Review of an antibody Fv designed against an HPr domain-containing protein

The target, an HPr domain-containing protein from unclassified Candidatus Omnitrophota: MVTIKKKLVVRNKQGLHARPAALFVQIANKFDSEVTVVKDDLEVNGKSIMGILTLAAEKDSSITIIATGKDAHQALLELEKIVTVEETEQKHKAQDASLKARTEAHRGGQAPHSGGQVKHTSEGKAKRCSS

The starting Fv: VH: QVQLQQSGPRLVRPSQTLSLTCAISGDSITNIRYAWSWIRQSPSRGLEWLGRTNANPYGRNYYAVSVKSRITVNPDTSRNQFTLQLNSVTPEDTALYYCARADKKNGEPTMFAYWGQGTLVTVSS VL: QSALTQPASVSGSPGQSITISCTGTSSDVGDLEHVSWYQQHPDKAPKVLLYDVSKRASGVSSRFSGSKSGNTASLTISGLQAEDQADYHCSSSIDYPIWVFGGGTKLTVL

The two are predicted to dock like this:
Amino acid sequence: MVTIKKKLVVRNKQGLHARPAALFVQIANKFDSEVTVVKDDLEVNGKSIMGILTLAAEKDSSITIIATGKDAHQALLELEKIVTVEETEQKHKAQDASLKARTEAHRGGQAPHSGGQVKHTSEGKAKRCSS
Amino acid sequence: QVQLQQSGPRLVRPSQTLSLTCAISGDSITNIRYAWSWIRQSPSRGLEWLGRTNANPYGRNYYAVSVKSRITVNPDTSRNQFTLQLNSVTPEDTALYYCARADKKNGEPTMFAYWGQGTLVTVSS
Amino acid sequence: QSALTQPASVSGSPGQSITISCTGTSSDVGDLEHVSWYQQHPDKAPKVLLYDVSKRASGVSSRFSGSKSGNTASLTISGLQAEDQADYHCSSSIDYPIWVFGGGTKLTVL
């Protein structure tokens, strides 16, 4: 059992709202590790969309990500990218492709690619991965 | 002034569930600056942190590894109290049980600032 | 064995200073952050003395001070008084959010 904790500054232009929050939760749910996010005195489940939205973590605010489990290192690494990388369309596309590939390999191909290929337009079939 | 008042049975038989309640006055269980903990004390093990709850529905409970498979800490926000349930007890669970308020700094607990009066629970046939 | 080691007992005469150590017993105990100290008289609940290594809780005498060097935290009681005779416990977070206590130290005032 491994616990990794890292304090980060939110560099994503949107903060942890809307799409970044949804992506954070989606990625967190691909890992077996427990994920906790702390901002100020508020501690939330990092696999809960309502939890992440409740943080109201904007750009330049400080958060701490805590991951506990066998894949905690990889989970923190991927989640850090969502929080700290300044937004560009090219960086986001590369991150999504790379994360999906590593997640599949790590899970031994058991986890399906649900919803990760959909463009984030109002027209897309952007059914959110739930459960 | 903040007070933690404990209640629950003092004798529990082996294999049963130990249940204790901690009622909070002078503060709200939902206050994000605090976490609510159970700690026990015995001559052989001294003080032993068992676990904590945040009454935030989007937060987590945390438990000591030694009891993680048997313990549940449940907040009850409507009654401003929290409970300890410890399943499948043995005589080794005989101890003086305390509830405590853990005060936070930057979201991390830093001390156990207020303690309940203690409940001596004996696990015996 | 506890992850935090304290001496089983210490003693001192009135007016003297004494120090109680609290040392991490393995590499699993990282930085001793959020170290807190508790005084416990017989038949009473522990009472917090210090938190965050060296900060005194409200109403605690300046005779109680704390420090940390490496993997060892220390509680110092200066101007020892008879009422200081009690058990003293250290506590630290070793992996967020897991807390541990030291084995405790019995202070005898001679």
């Amino acid at each position: 059992m491994v616990t990794i904790k890292k304090k980060l500054v939110v560099r994503n232009k949107q903060g942890l709202h809307a799409r970044p929050a949804a992506l954070f939760v989606q990625i967190a749910n691909k890992f077996d590790s427990e994920v906790t996010v702390v901002k100020d005195d508020l501690e939330v489940n990092g696999k809960s969309i309502m939890g992440i939205l409740t943080l109201a973590a904007e750009k330049d605010s400080s958060i701490t990500i805590i991951a506990t489990g066998k894949d905690a290192h990889q989970a923190l690494l991927e989640l850090e990218k969502i929080v700290t990388v300044e937004e560009t369309e090219q960086k986001h596309k590369a991150q999504d492709a790379s994360l999906k590939a590593r997640t599949e390999a790590h899970r031994g191909g058991q986890a399906p690619h649900s919803g990760g290929q959909v463009k984030h337009t109002s027209e897309g079939k952007a059914k959110r991965c739930s459960s | 002034q903040v007070q933690l008042q404990q209640s629950g049975p003092r004798l529990v038989r082996p294999s049963q569930t130990l249940s204790l309640t901690c009622a909070i006055s002078g503060d709200s269980i939902t206050n994000i600056r605090y976490a609510w903990s159970w700690i026990r004390q015995s001559p052989s093990r001294g003080l032993e942190w068992l676990g904590r709850t945040n009454a935030n529905p989007y937060g987590r409970n945390y438990y000591a590894v030694s009891v993680k498979s048997r313990i549940t800490v449940n907040p009850d926000t409507s009654r401003n109290q929290f409970t300890l349930q410890l399943n499948s007890v043995t005589p080794e669970d005989t101890a003086l049980y305390y509830c405590a308020r853990a005060d936070k700094k930057n979201g991390e607990p830093t001390m156990f600032a207020y303690w309940g009066q203690g409940t001596l629970v004996t696990v015996s046939s | 064995q506890s992850a935090l080691t304290q001496p089983a007992s210490v003693s001192g005469s009135p007016g003297q200073s004494i120090t109680i150590s609290c040392t991490g017993t393995s590499s699993d105990v990282g930085d001793l952050e959020h170290v807190s100290w508790y005084q416990q008289h017989p038949d009473k609940a522990p009472k917090v003395l210090l938190y965050d290594v060296s900060k005194r809780a409200s109403g605690v005498s300046s005779r109680f001070s704390g420090s940390k060097s490496g993997n060892t935290a220390s509680l110092t009681i200066s101007g020892l008084q008879a009422e200081d005779q009690a058990d003293y416990h250290c506590s630290s977070s070793i992996d967020y959010p897991i807390w541990v206590f030291g084995g405790g130290t019995k202070l005898t005032v001679l």

Numbering is sequential along each chain and follows no antibody scheme. All structures and binding outcomes here are computed, not measured.

The site centers on the target's Asp40 and Asp41 loop and the following strand. Target Glu43 forms a salt bridge with heavy Arg52 and hydrogen bonds with heavy Asn54, heavy Tyr62 and light Tyr96. To one side, heavy Tyr58 and Arg60 meet target Asn45 near a helix. To the other, CDR-H3 engages the acidic loop and target Lys5, while CDR-L3 rests on target Thr3 and Ile66. Each step modifies the working design, the best one so far.

In step 1, heavy Y58N appears to impair predicted binding. Tyr58, in CDR-H2, pairs its backbone with that of target Asn45 and lies against Met50 and Gly51 of the target helix. Asparagine could keep the backbone bond but offers little nonpolar surface, so lost packing is a plausible cause. The variant has no reliable pose to confirm this.

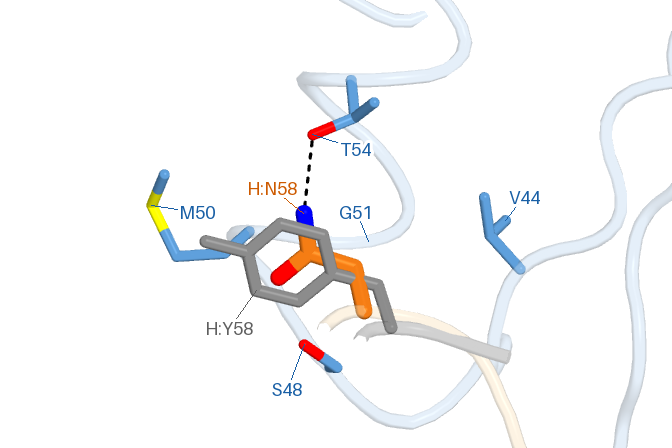
Heavy Y58N, with the old side chain gray, the new one orange, and target residues including Met50, Gly51 and Thr54 blue. Only one of the repeated predictions is pictured each time, with dashes for its possible hydrogen bonds; the text goes by what most predictions agree on, which may be fewer bonds.

Step 2 combines heavy Y58W + N106T + E108R, and predicted affinity goes down sharply. Besides enlarging the ring at the helix, it changes heavy Asn106, whose backbone bonds to target Asp41, and reverses the charge that pairs with target Lys5. Repulsion there is possible, but the new contacts are uncertain and no replacement can be singled out.

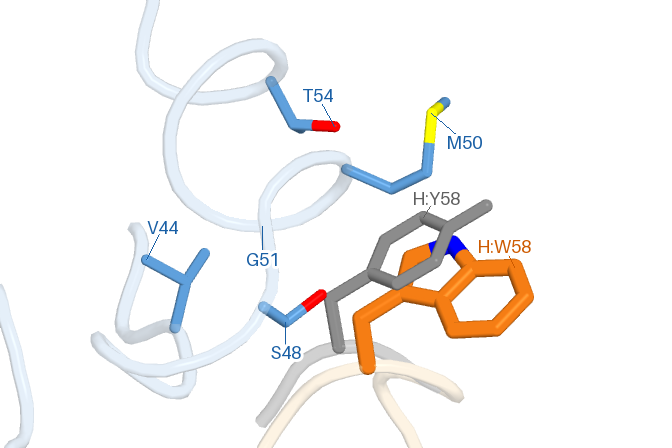
Heavy Y58W, overlaid on the earlier pose beside target Met50, Gly51 and Thr54.

Once heavy G107S is in the sequence, in step 3, affinity is expected to be about unchanged. Gly107, in CDR-H3, bonds through its backbone to target Asp41 and the backbone of target Asp40. In a shifted pose, serine keeps the Asp41 bond and trades the Asp40 bond for packing against target Val38, apparently an even exchange. Glycine stays.

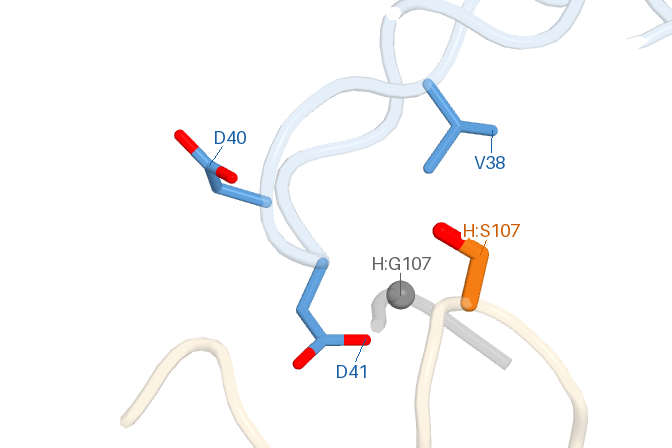
Heavy G107S with target Val38, Asp40 and Asp41.

As a result of heavy G107K, in step 4, computed affinity decreases greatly. The lysine cannot be placed with confidence. Since serine is tolerated, a long side chain may prevent the close approach that lets this backbone bond to the target loop, however suitable its positive charge looks.

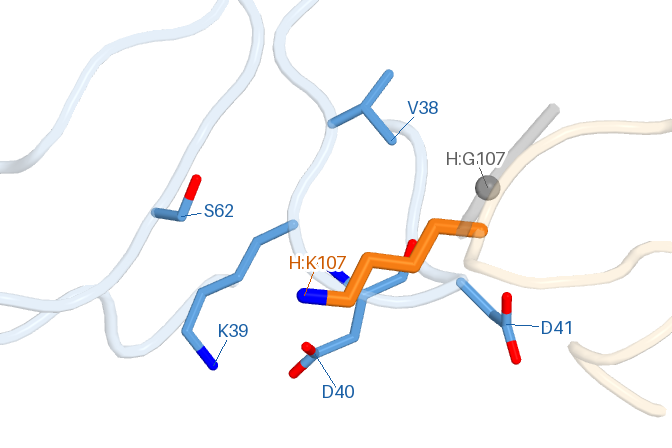
Heavy G107K, overlaid on the earlier pose near target Val38, Lys39, Asp40 and Asp41.

After heavy N54R, in step 5, the Fv is predicted to hold the target more loosely than the working design does. Asn54, in CDR-H2, hydrogen-bonds to target Glu43. Arginine might be too large for the cluster around that glutamate, which already includes heavy Arg52, though no dependable pose shows this.

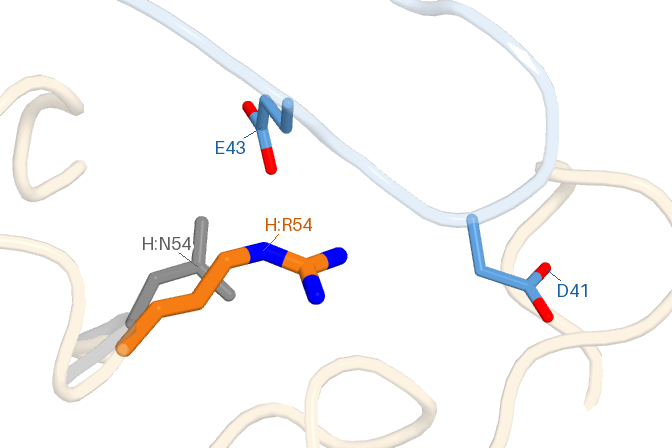
Heavy N54R, overlaid on the earlier pose with target Asp41 and Glu43.

Step 6, heavy N56V + K105D + G107N, appears to impair modelled binding severely. Valine lacks the amide with which Asn56 bonds to the backbone of target Glu43. Aspartate brings negative charge to a position grazing target Asp41, and asparagine adds bulk at the glycine. Any could contribute, and the variant's contacts are unresolved.

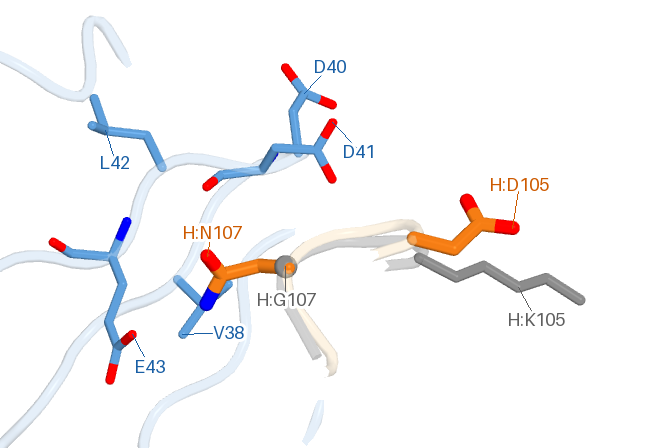
Heavy K105D + G107N, overlaid on the earlier pose near target Asp40, Asp41 and Glu43.

For step 7, heavy Y58S + heavy R60K + light Y96F, predicted affinity goes far down. The set removes the ring at the helix, shortens the side chain that bonds to target Asn45, and deletes the light-chain hydroxyl available to target Glu43. These losses may add up, but there is no trustworthy pose and their shares are unknown.

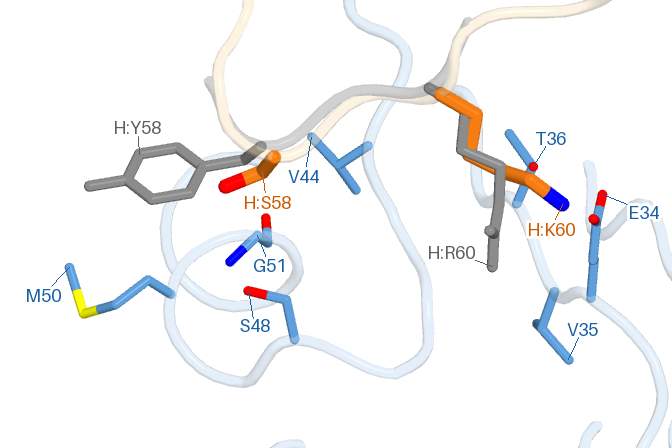
Heavy Y58S + R60K, overlaid on the earlier pose with target Glu34, Thr36, Met50 and Gly51.

With heavy R60P + heavy K105N + light P97I in place, in step 8, expected affinity is about the same. Proline packs against target Glu43 and Val44, whereas arginine met Glu34 and Asn45. Heavy Asn105 only brushes target Asp41, as lysine did, and light Ile97 gains contact with target Ile66. Elsewhere, heavy Lys68 forms a salt bridge with target Glu34 and light Tyr96 reaches target Lys5, but heavy Asn54 and light Tyr96 lose their bonds to target Glu43. Gains and losses seem to cancel, and the set is not kept.

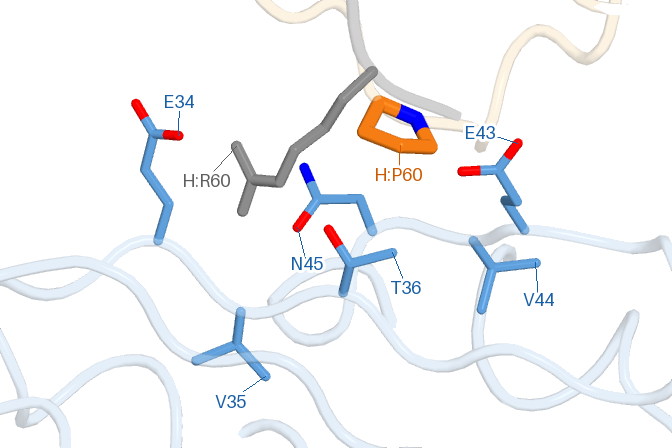
Heavy R60P with target Glu34, Glu43, Val44 and Asn45.

As a result of heavy R33K + Y58E + E108Y, in step 9, predicted affinity decreases. Arg33 has little contact to lose, while the other replacements put a charge at the helix-packing position and remove the partner of target Lys5. Those are the likelier causes, though neither is isolated and the pose is uncertain.

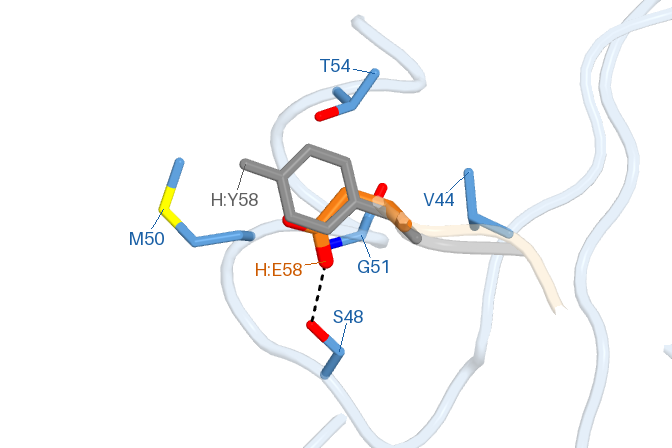
Heavy Y58E with target Met50, Gly51 and Thr54.

After heavy N54K + N106H + G107R, in step 10, the modelled grip is looser than the working design's. The original residues bond to target Glu43, Asp41 and Asp40, and their replacements cannot be reliably located. The result echoes steps 4 and 5, suggesting that fit matters more here than complementary charge.

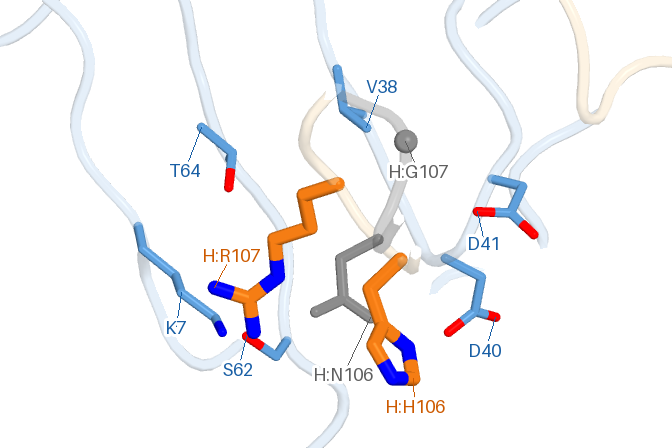
Heavy N106H + G107R, overlaid on the earlier pose near target Val38, Asp40 and Asp41.

In step 11, heavy R33H appears to improve predicted binding. Arg33, in CDR-H1, only skims target Asp41, whereas histidine hydrogen-bonds to it and packs against it. Heavy Lys104 also settles onto that aspartate. The compact ring probably presents a donor at a better distance than the long arginine does. This becomes the working design.

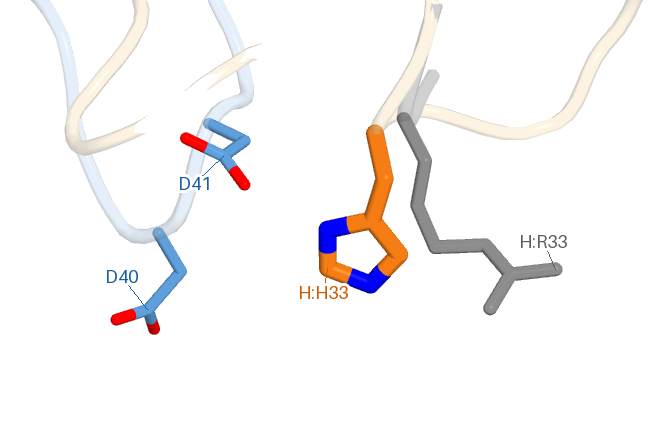
Heavy R33H with target Asp40 and Asp41.

Predicted affinity for the heavy P109V variant, step 12, stays about the same. Neither residue at this CDR-H3 position makes lasting contact with the target, which may explain the indifference, although the pose shifts. Proline is retained.

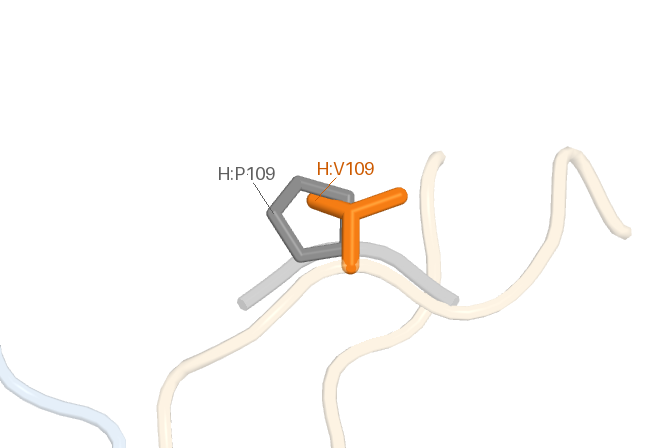
Heavy P109V, with no target residue near enough to draw.

Once light D95A is introduced, in step 13, computed affinity is essentially unchanged. In the working design, Asp95 of CDR-L3 makes only glancing contact with target Thr3, and alanine does little more with target Met1 and Thr3. The pose shifts and heavy Ile32 gains packing against target Asp41. The carboxylate seems dispensable, but alanine is not carried forward.

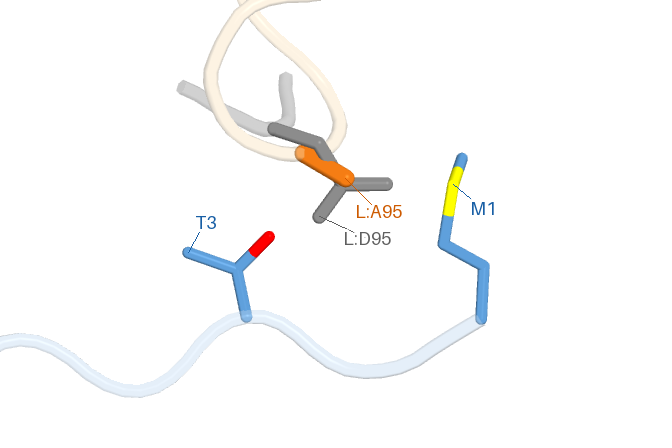
Light D95A with target Met1 and Thr3.

As a result of light D31N + D95N + W99R, in step 14, predicted affinity increases greatly. Asn95 turns the marginal contact with target Thr3 into a hydrogen bond. Light positions 31 and 99 have no consistent target contact before or after. Elsewhere, heavy Ile32 gains packing against target Asp41, as do heavy Lys104 and light Tyr96 against target Glu43. The new bond, a more positive charge facing an acidic site, or altered loop support could each contribute, so credit belongs to the set. All three enter the working design.

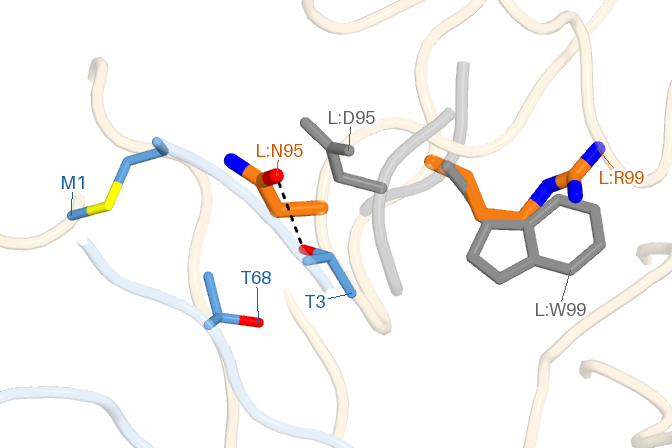
Light D95N + W99R with target Met1, Thr3 and Thr68.

After heavy R60H, in step 15, the Fv is predicted to hold on about as tightly as the working design does. Arg60 here hydrogen-bonds to target Thr36, Asn45 and the Val35 backbone. Histidine loses these bonds but keeps the packing against target Glu34 and Asn45. Light Asn95 also trades its bond to target Thr3 for packing, and heavy Lys104 stops packing against target Glu43. The contacts do not explain why this costs so little. Arginine stays.

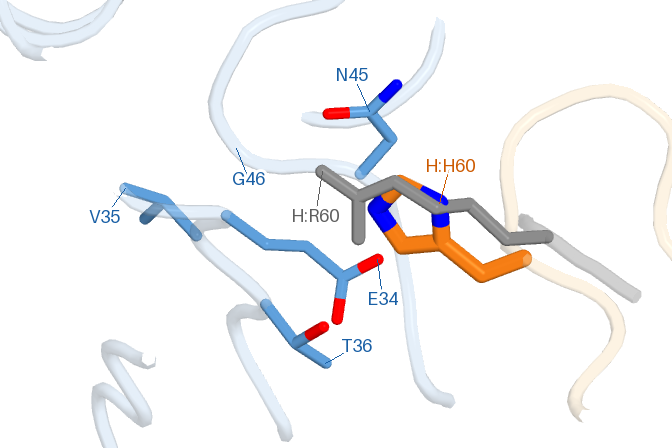
Heavy R60H with target Glu34, Val35, Thr36 and Asn45.

The best design carries heavy R33H and light D31N + D95N + W99R. Its modelled interface is confident, and its predicted binding is far better than at the start.

Its sequence: VH: QVQLQQSGPRLVRPSQTLSLTCAISGDSITNIHYAWSWIRQSPSRGLEWLGRTNANPYGRNYYAVSVKSRITVNPDTSRNQFTLQLNSVTPEDTALYYCARADKKNGEPTMFAYWGQGTLVTVSS VL: QSALTQPASVSGSPGQSITISCTGTSSDVGNLEHVSWYQQHPDKAPKVLLYDVSKRASGVSSRFSGSKSGNTASLTISGLQAEDQADYHCSSSINYPIRVFGGGTKLTVL

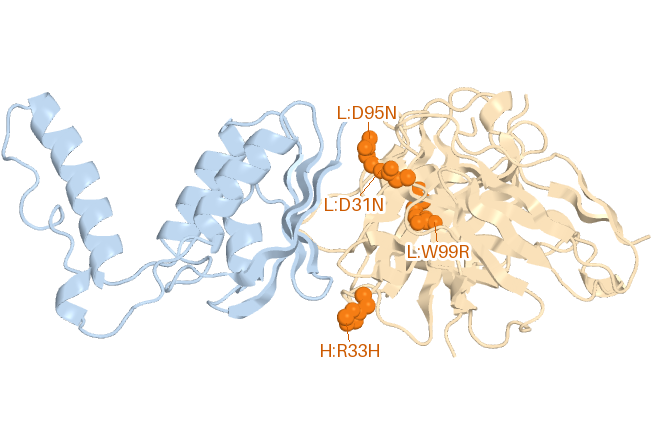
The final complex, with the target pale blue, the Fv pale orange and side chains that differ from the start as orange spheres.

The predictions favor a close polar fit around target Asp41 and Glu43. At Asp41, that means a compact hydrogen-bonding ring in heavy His33, packing from heavy Ile32, and backbone bonds from heavy 106 and 107, with glycine or serine at 107. At Glu43, it means salt bridges from heavy Arg52 and Lys104, short amides at heavy 54 and 56, and light Tyr96. On the flanks, they favor keeping heavy Tyr58 against the helix and heavy Glu108 opposite target Lys5, and taking light Asn31, Asn95 and Arg99 together. Support for heavy 56, 106 and 108 and light 96 comes only from contacts and combined replacements, and for heavy 32, 52 and 104 from contacts alone. Heavy 60 and 109 tolerate some change. The predictions argue against long basic side chains at heavy 54 or 107, even beside acidic target residues, and against exchanging heavy Tyr58 for a small polar residue.